Engineer: The target is a peptidoglycan binding-like domain-containing protein from Streptomyces.

Target sequence: MSIRRPSRSLKATAALTLASAALLAATPPADATEYNFDTCIAQVGSRTAPNGNEIPARNFARGDSGVCVKAIQVVLVRYVVTESEKSGFVDGQFGARTDYYVRLFQHQYRLDADGIVGPSTWGVLAATYTG

Starting minibinder: QINFSDLGSMTPEQLRAALEYHRNFVISVFGKSEEEKREMAEGFAKLMKEVENVRDAEKVKRIVKKELPQIEEDFADTFGAIISLTLTALRAKQ

A model of the two together, with the target as the first chain:
């Protein structure tokens, strides 16, 4: 009998509650990925991805900048960017290096590796940071 | 699924597999026909022989551009950096 499946959800809830009580303005358990996603959605609105996740309402690609690009970069730095390249990577500038790793992420998740963070790519990014 | 996040913790087998994965990825993005994919595979083989003892990342990037002209130049810079970092990690484990 395997009974321990739901403990992850309960631990996350408890941690957020305790952290909120300890700090006035900050959300200590939340990492940069969650914070930047929320701020991105606040700036550009939201839509539903093909996989059902709530995602930013705008596409991003090489040449773009801002907090939505940081949201993309923080996911990439956790899952596809090598440790040696992490320094300075989350800079909010969708340049050639970000383009490489967006396409690598797309390729790894069997998406079209076109370098465009559209609804499908956003959906996988959102699912990846919440998992 | 290959973990690309920490080359220093990877075994030589994992490092070689990660390099092969990046090779296949780059060929899939820029190879526009089966013939061009074969040409790129041959170019990659030549590249790896040329960089076997090269420790200068900028020289590795230059050789990538020479042997794989199908790759967009700024994209080739990132690919070359990954090759250079991976080779450095492999050498550290010998």
């Amino acid at each position: 009998m395997s009974i321990r499946r739901p403990s992850r959800s309960l631990k996350a809830t408890a941690a957020l509650t305790l952290a909120s009580a300890a700090l006035l303005a900050a959300t200590p358990p939340a990492d940069a990925t969650e914070y930047n996603f929320d701020t991105c959605i606040a700036q550009v609105g939201s839509r539903t991805a093909p996989n059902g996740n709530e995602i930013p309402a705008r596409n991003f690609a090489r040449g773009d900048s801002g907090v939505c690009v940081k949201a993309i970069q923080v996911v990439l730095v956790r899952y596809v960017v090598t440790e040696s390249e992490k320094s300075g990577f989350v800079d909010g500038q969708f340049g050639a290096r970000t383009d490489y790793y967006v396409r690598l992420f797309q390729h790894q998740y069997r998406l079209d590796a076109d370098g465009i963070v559209g609804p499908s790519t956003w959906g996988v990014l959102a699912a990846t940071y919440t998992g | 699924q290959i973990n690309f996040s920490d080359l220093g913790s990877m075994t030589p087998e994992q490092l070689r597999a990660a390099l092969e994965y990046h090779r296949n990825f780059v060929i899939s993005v820029f190879g526009k026909s089966e013939e061009e994919k074969r040409e790129m595979a041959e170019g990659f083989a030549k590249l790896m022989k040329e960089v076997e003892n090269v420790r200068d990342a900028e020289k590795v990037k230059r050789i990538v551009k020479k042997e794989l002209p199908q790759i967009e130049e700024d994209f080739a810079d990132t690919f070359g950096a990954i090759i250079s970092l991976t080779l450095t990690a492999l050498r550290a484990k010998q």

All structures and binding effects here are computed predictions, not measurements.

Is the binder with F25H better than the starting sequence?

Analyst: No, it is predicted to be far poorer. F25, in helix 1, lies against target Y100, R103, L104 and H107. With histidine there is no reliable binding pose, suggesting that this patch needs the larger, nonpolar ring.

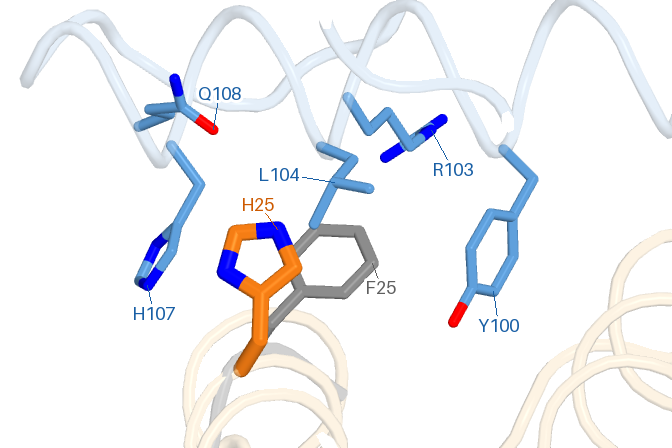
F25H overlaid on the earlier pose, with the old side chain gray, the new one orange and target Y100, R103, L104, H107 and Q108 blue. Each close-up shows one of several predicted models, with close polar atoms joined by dashes; the discussion ignores those that don't recur across predictions.

Engineer: Estimate whether E72Y improves, impairs or maintains binding.

Analyst: It likely impairs predicted binding. The binder's loop glutamate forms a salt bridge with target R62, whereas the uncharged tyrosine finds no lasting partner.

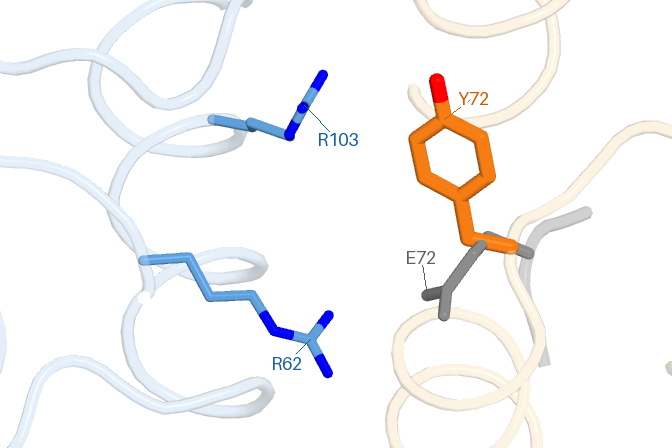
E72Y with target R62 and R103.

Engineer: Does V26W leave binding intact?

Analyst: No, modelled binding is severely impaired. V26, in helix 1, only grazes target Y100, and the tryptophan candidate has no dependable pose. There is probably too little room for its bulky rings.

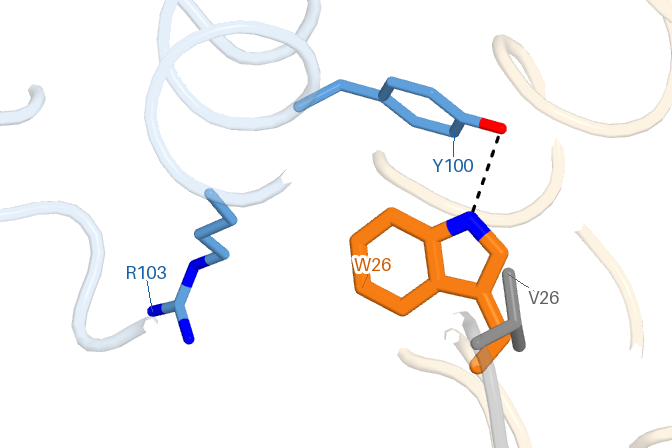
V26W beside target Y100 and R103.

Engineer: What consequence does V26M have?

Analyst: Predicted binding becomes much weaker. Methionine makes fuller contact with target Y100, but other contacts rearrange: despite some gains, binder S5 loses its backbone hydrogen bond with target E83, and binder L85 leaves target S84. As with tryptophan, extra bulk may disturb the fit.

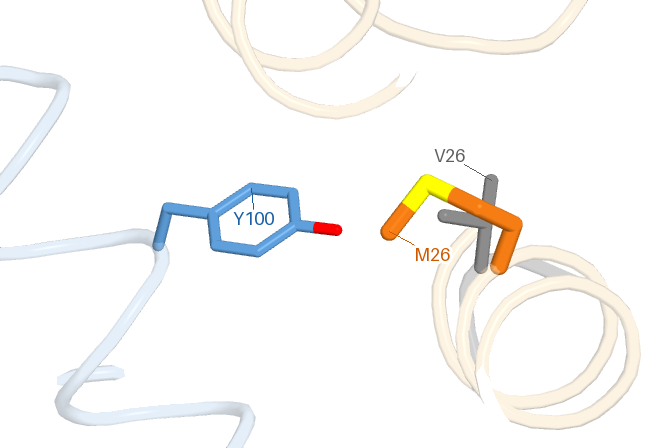
V26M beside target Y100.

Engineer: Rate G31S as a modification.

Analyst: Neutral, by prediction. Neither residue at this loop position keeps contact with the target, although binder L85 now touches target E85.

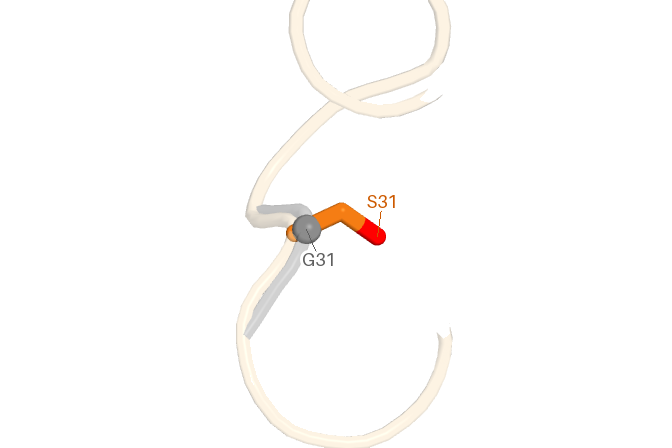
G31S, with the old binder overlaid on the new pose and no target residue near enough to draw.

Engineer: If L85P were made, would binding suffer?

Analyst: Yes, it is expected to suffer badly. L85 rests against target S84, and the proline candidate cannot be placed with confidence. Proline lacks a backbone hydrogen-bond donor and may distort helix 4.

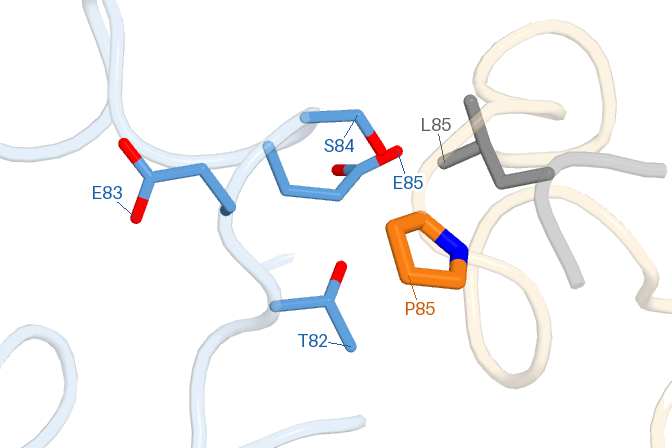
L85P with target T82, E83, S84 and E85.

Engineer: Is the F75H candidate better than the parent sequence, which is still the starting one?

Analyst: Yes, it is predicted to bind better, and it becomes the parent sequence. In helix 4, histidine keeps phenylalanine's contact with target Y100 and adds hydrogen bonds to target D99 and the A96 backbone. Binder V29 and F30 also gain contacts. Either the polarity or the smaller size could be helping.

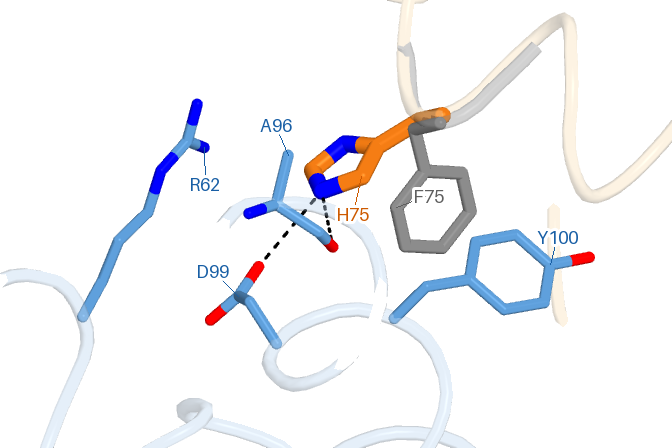
F75H near target R62, A96, D99 and Y100, with the old binder overlaid on the new pose.

Engineer: Would Q1V improve, impair or maintain binding?

Analyst: It likely maintains modelled binding. At the binder's N-terminus, valine touches target Q108 as glutamine does and also reaches Y109, without a clear benefit. Q1 stays.

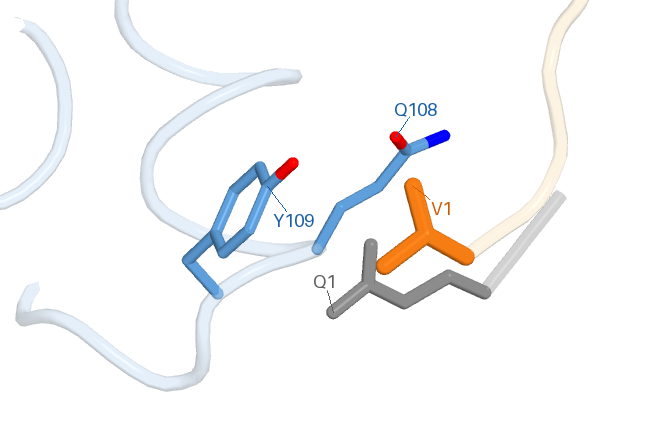
Q1V beside target Q108 and Y109.

Engineer: Does F79V leave binding intact?

Analyst: Yes, and predicted binding improves, so it joins F75H in the parent sequence. Both side chains meet target Y100 from helix 4, while binder H22 loses its packing against target Y100 and L104. These contacts don't explain the gain; perhaps a smaller residue eases crowding.

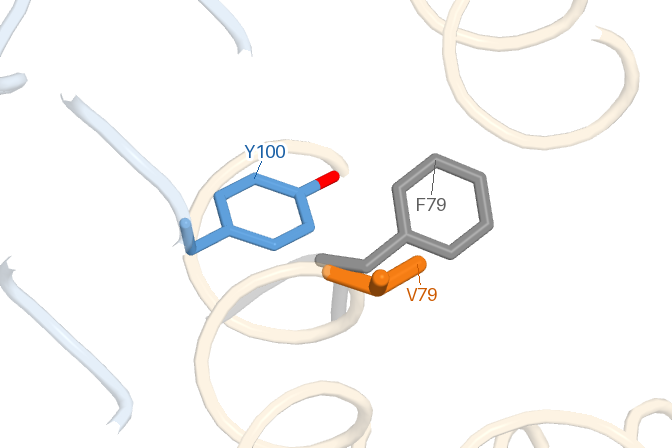
F79V beside target Y100.

Engineer: What does V29L do to binding?

Analyst: Predicted binding is essentially unchanged, so V29 stays. From helix 1, valine touches target R103, H107 and A113, while leucine touches R103 and Y100. The binder's N-terminal loop gains contacts, but its E72 loses the salt bridge to target R62, so gains and losses may cancel.

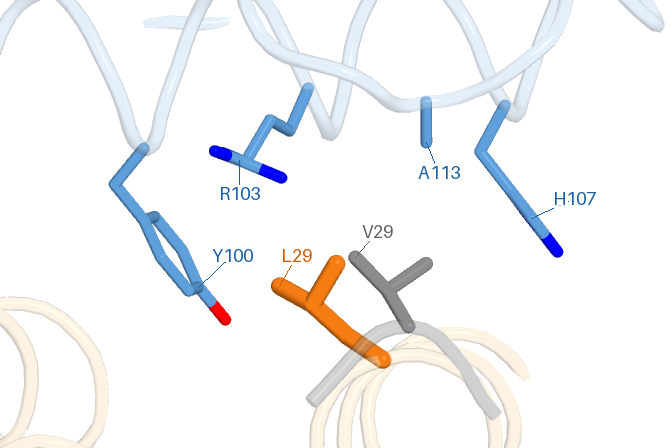
V29L with target Y100, R103, H107 and A113.

Engineer: Rate E72Y on the current parent sequence.

Analyst: Most likely neutral in this prediction, and it is not kept. Tyrosine again gives up the salt bridge with target R62, while binder D74 gains one. That might compensate, but D74 also pairs with that arginine in the starting binder, where E72Y hurts, so the difference is not fully explained.

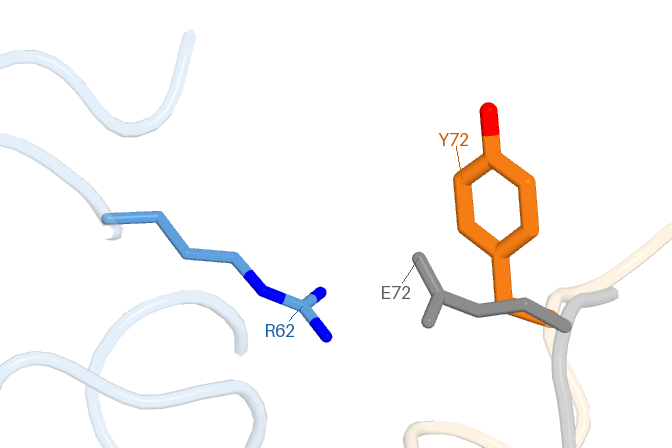
E72Y with target R62.

Engineer: Would binding suffer with A81L?

Analyst: No, it is expected to hold steady. Either side chain lies against target E85 from helix 4. Binder N3 gains contact with target Y79, and binder S28 a hydrogen bond to target H107, with no net advantage. A81 stays.

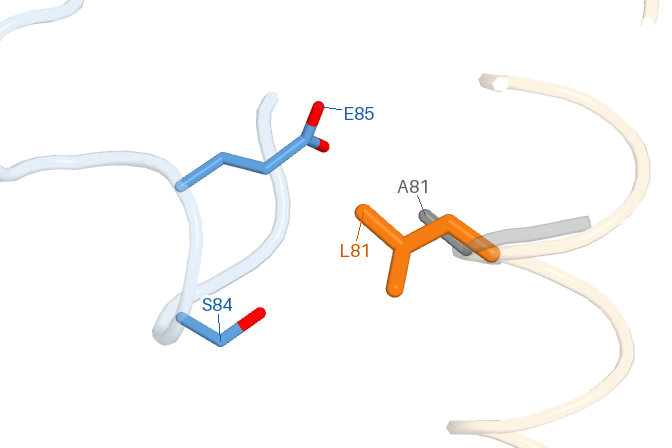
A81L beside target S84 and E85.

Engineer: Is the H75L candidate a better binder than the parent sequence?

Analyst: No, they are predicted to be on par, and H75 stays. Leucine keeps the packing against target A96 and Y100 but loses the hydrogen bond to D99. That bond therefore seems dispensable, and histidine's advantage over phenylalanine may owe more to size or shape.

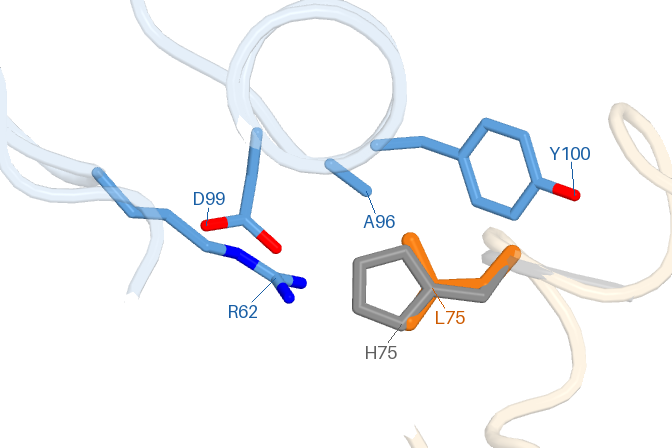
H75L with target R62, A96, D99 and Y100.

Engineer: Estimate the effect of L85D on binding.

Analyst: Predicted binding improves, and the substitution enters the parent sequence. Leucine at this stage rests against target T82 and E83. Aspartate hydrogen-bonds to target T82 and S84 and to the backbone of E83 and S84. Its carboxylate plausibly caps the start of that target helix, where backbone NH groups are exposed. The binder's N-terminal loop also gains contacts.

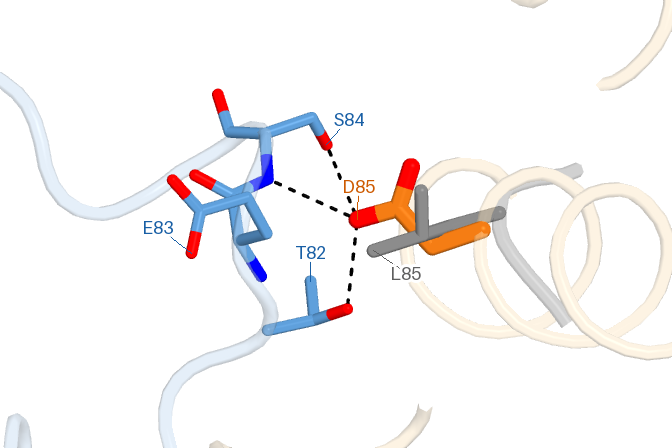
L85D with target T82, E83 and S84.

Engineer: Does T78V leave binding intact?

Analyst: Yes, computed binding is essentially untouched, and T78 stays. In helix 4, valine loses threonine's hydrogen bond and packing with target E85, keeps target Y100 and Y101, and adds R97. The similar shape may matter more than the hydroxyl.

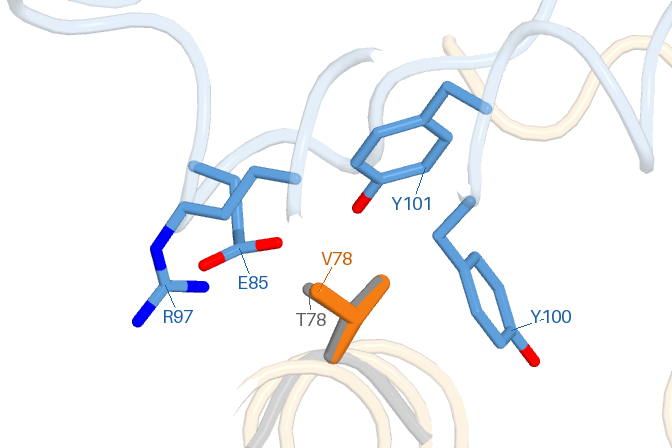
T78V with target E85, R97, Y100 and Y101.

Engineer: What consequence does F30Y have?

Analyst: None of note is predicted, so F30 stays. Phenylalanine lies against target Y100 and R103, whereas tyrosine only brushes Y100. Binder V29 also loses contacts, perhaps offset by a salt bridge from binder D74 to target R62.

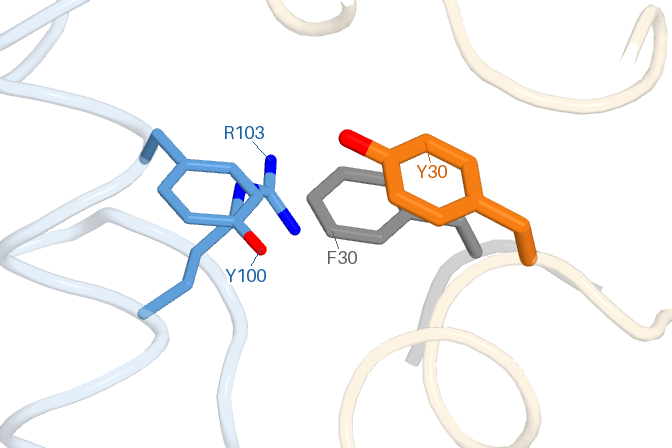
F30Y beside target Y100 and R103.

Engineer: How would you rate A17E?

Analyst: It is expected to be neutral and is not kept. Neither alanine nor glutamate consistently reaches the target from this part of helix 1.

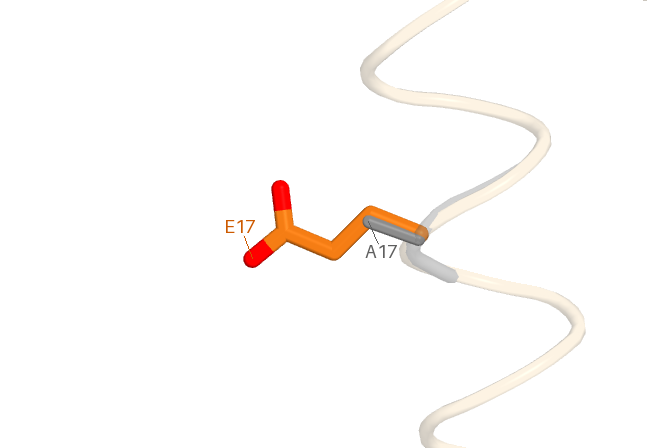
A17E, with no target residue near enough to draw.

Engineer: If L7I were made, would binding suffer?

Analyst: No, modelled binding holds steady, and L7 stays. Both isomers only skim target T82 from the binder's N-terminal loop.

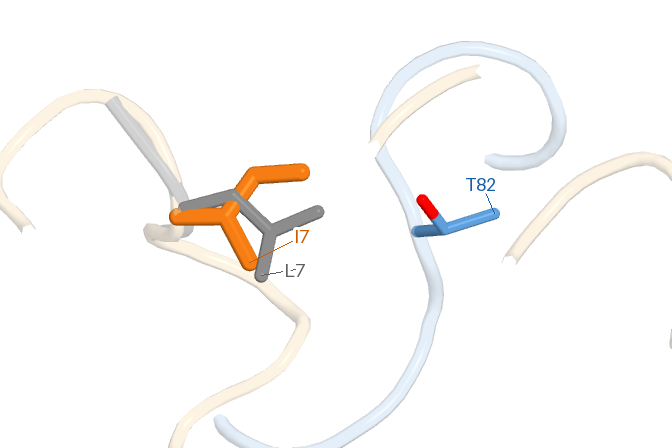
L7I beside target T82.

Engineer: Which candidate ranks best overall?

Analyst: The one carrying F75H, F79V and L85D. It is predicted to bind far better than the start, with a confidently modelled interface.

Its sequence is: QINFSDLGSMTPEQLRAALEYHRNFVISVFGKSEEEKREMAEGFAKLMKEVENVRDAEKVKRIVKKELPQIEEDHADTVGAIISDTLTALRAKQ

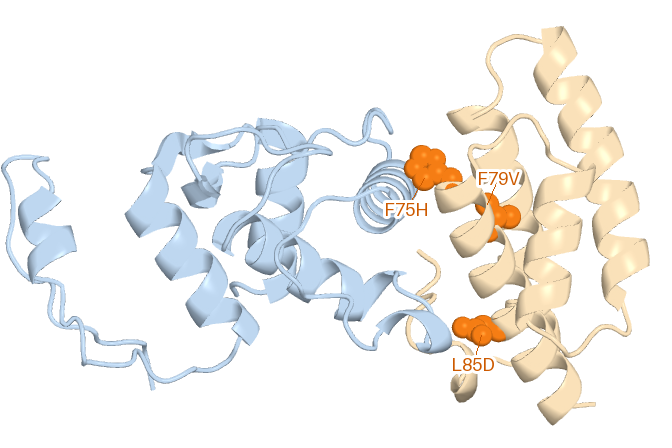
The final complex, with the target pale blue, the binder pale orange and the side chains changed by F75H, F79V and L85D as orange spheres.

Engineer: What does this target want from a binder?

Analyst: The predictions favor close, uncrowded packing around target Y100. Binder position 25 supplies a nonpolar aromatic ring for target Y100, R103, L104 and H107. Around Y100, they favor valine at binder positions 26 and 79, histidine or leucine over phenylalanine at 75, and either threonine or valine at 78.

Among polar contacts, they favor aspartate at binder 85, accepting hydrogen bonds from target T82 through S84. An acidic partner for target R62 is worth retaining, although the need for binder E72 depends on the surrounding sequence. The binder's N-terminal loop also contacts target Y79 and Q108, but the substitutions tried in that loop make little difference.

The predictions argue against histidine at binder 25, bulky side chains at 26 and proline at 85. Extra contacts alone do not reliably improve predicted binding.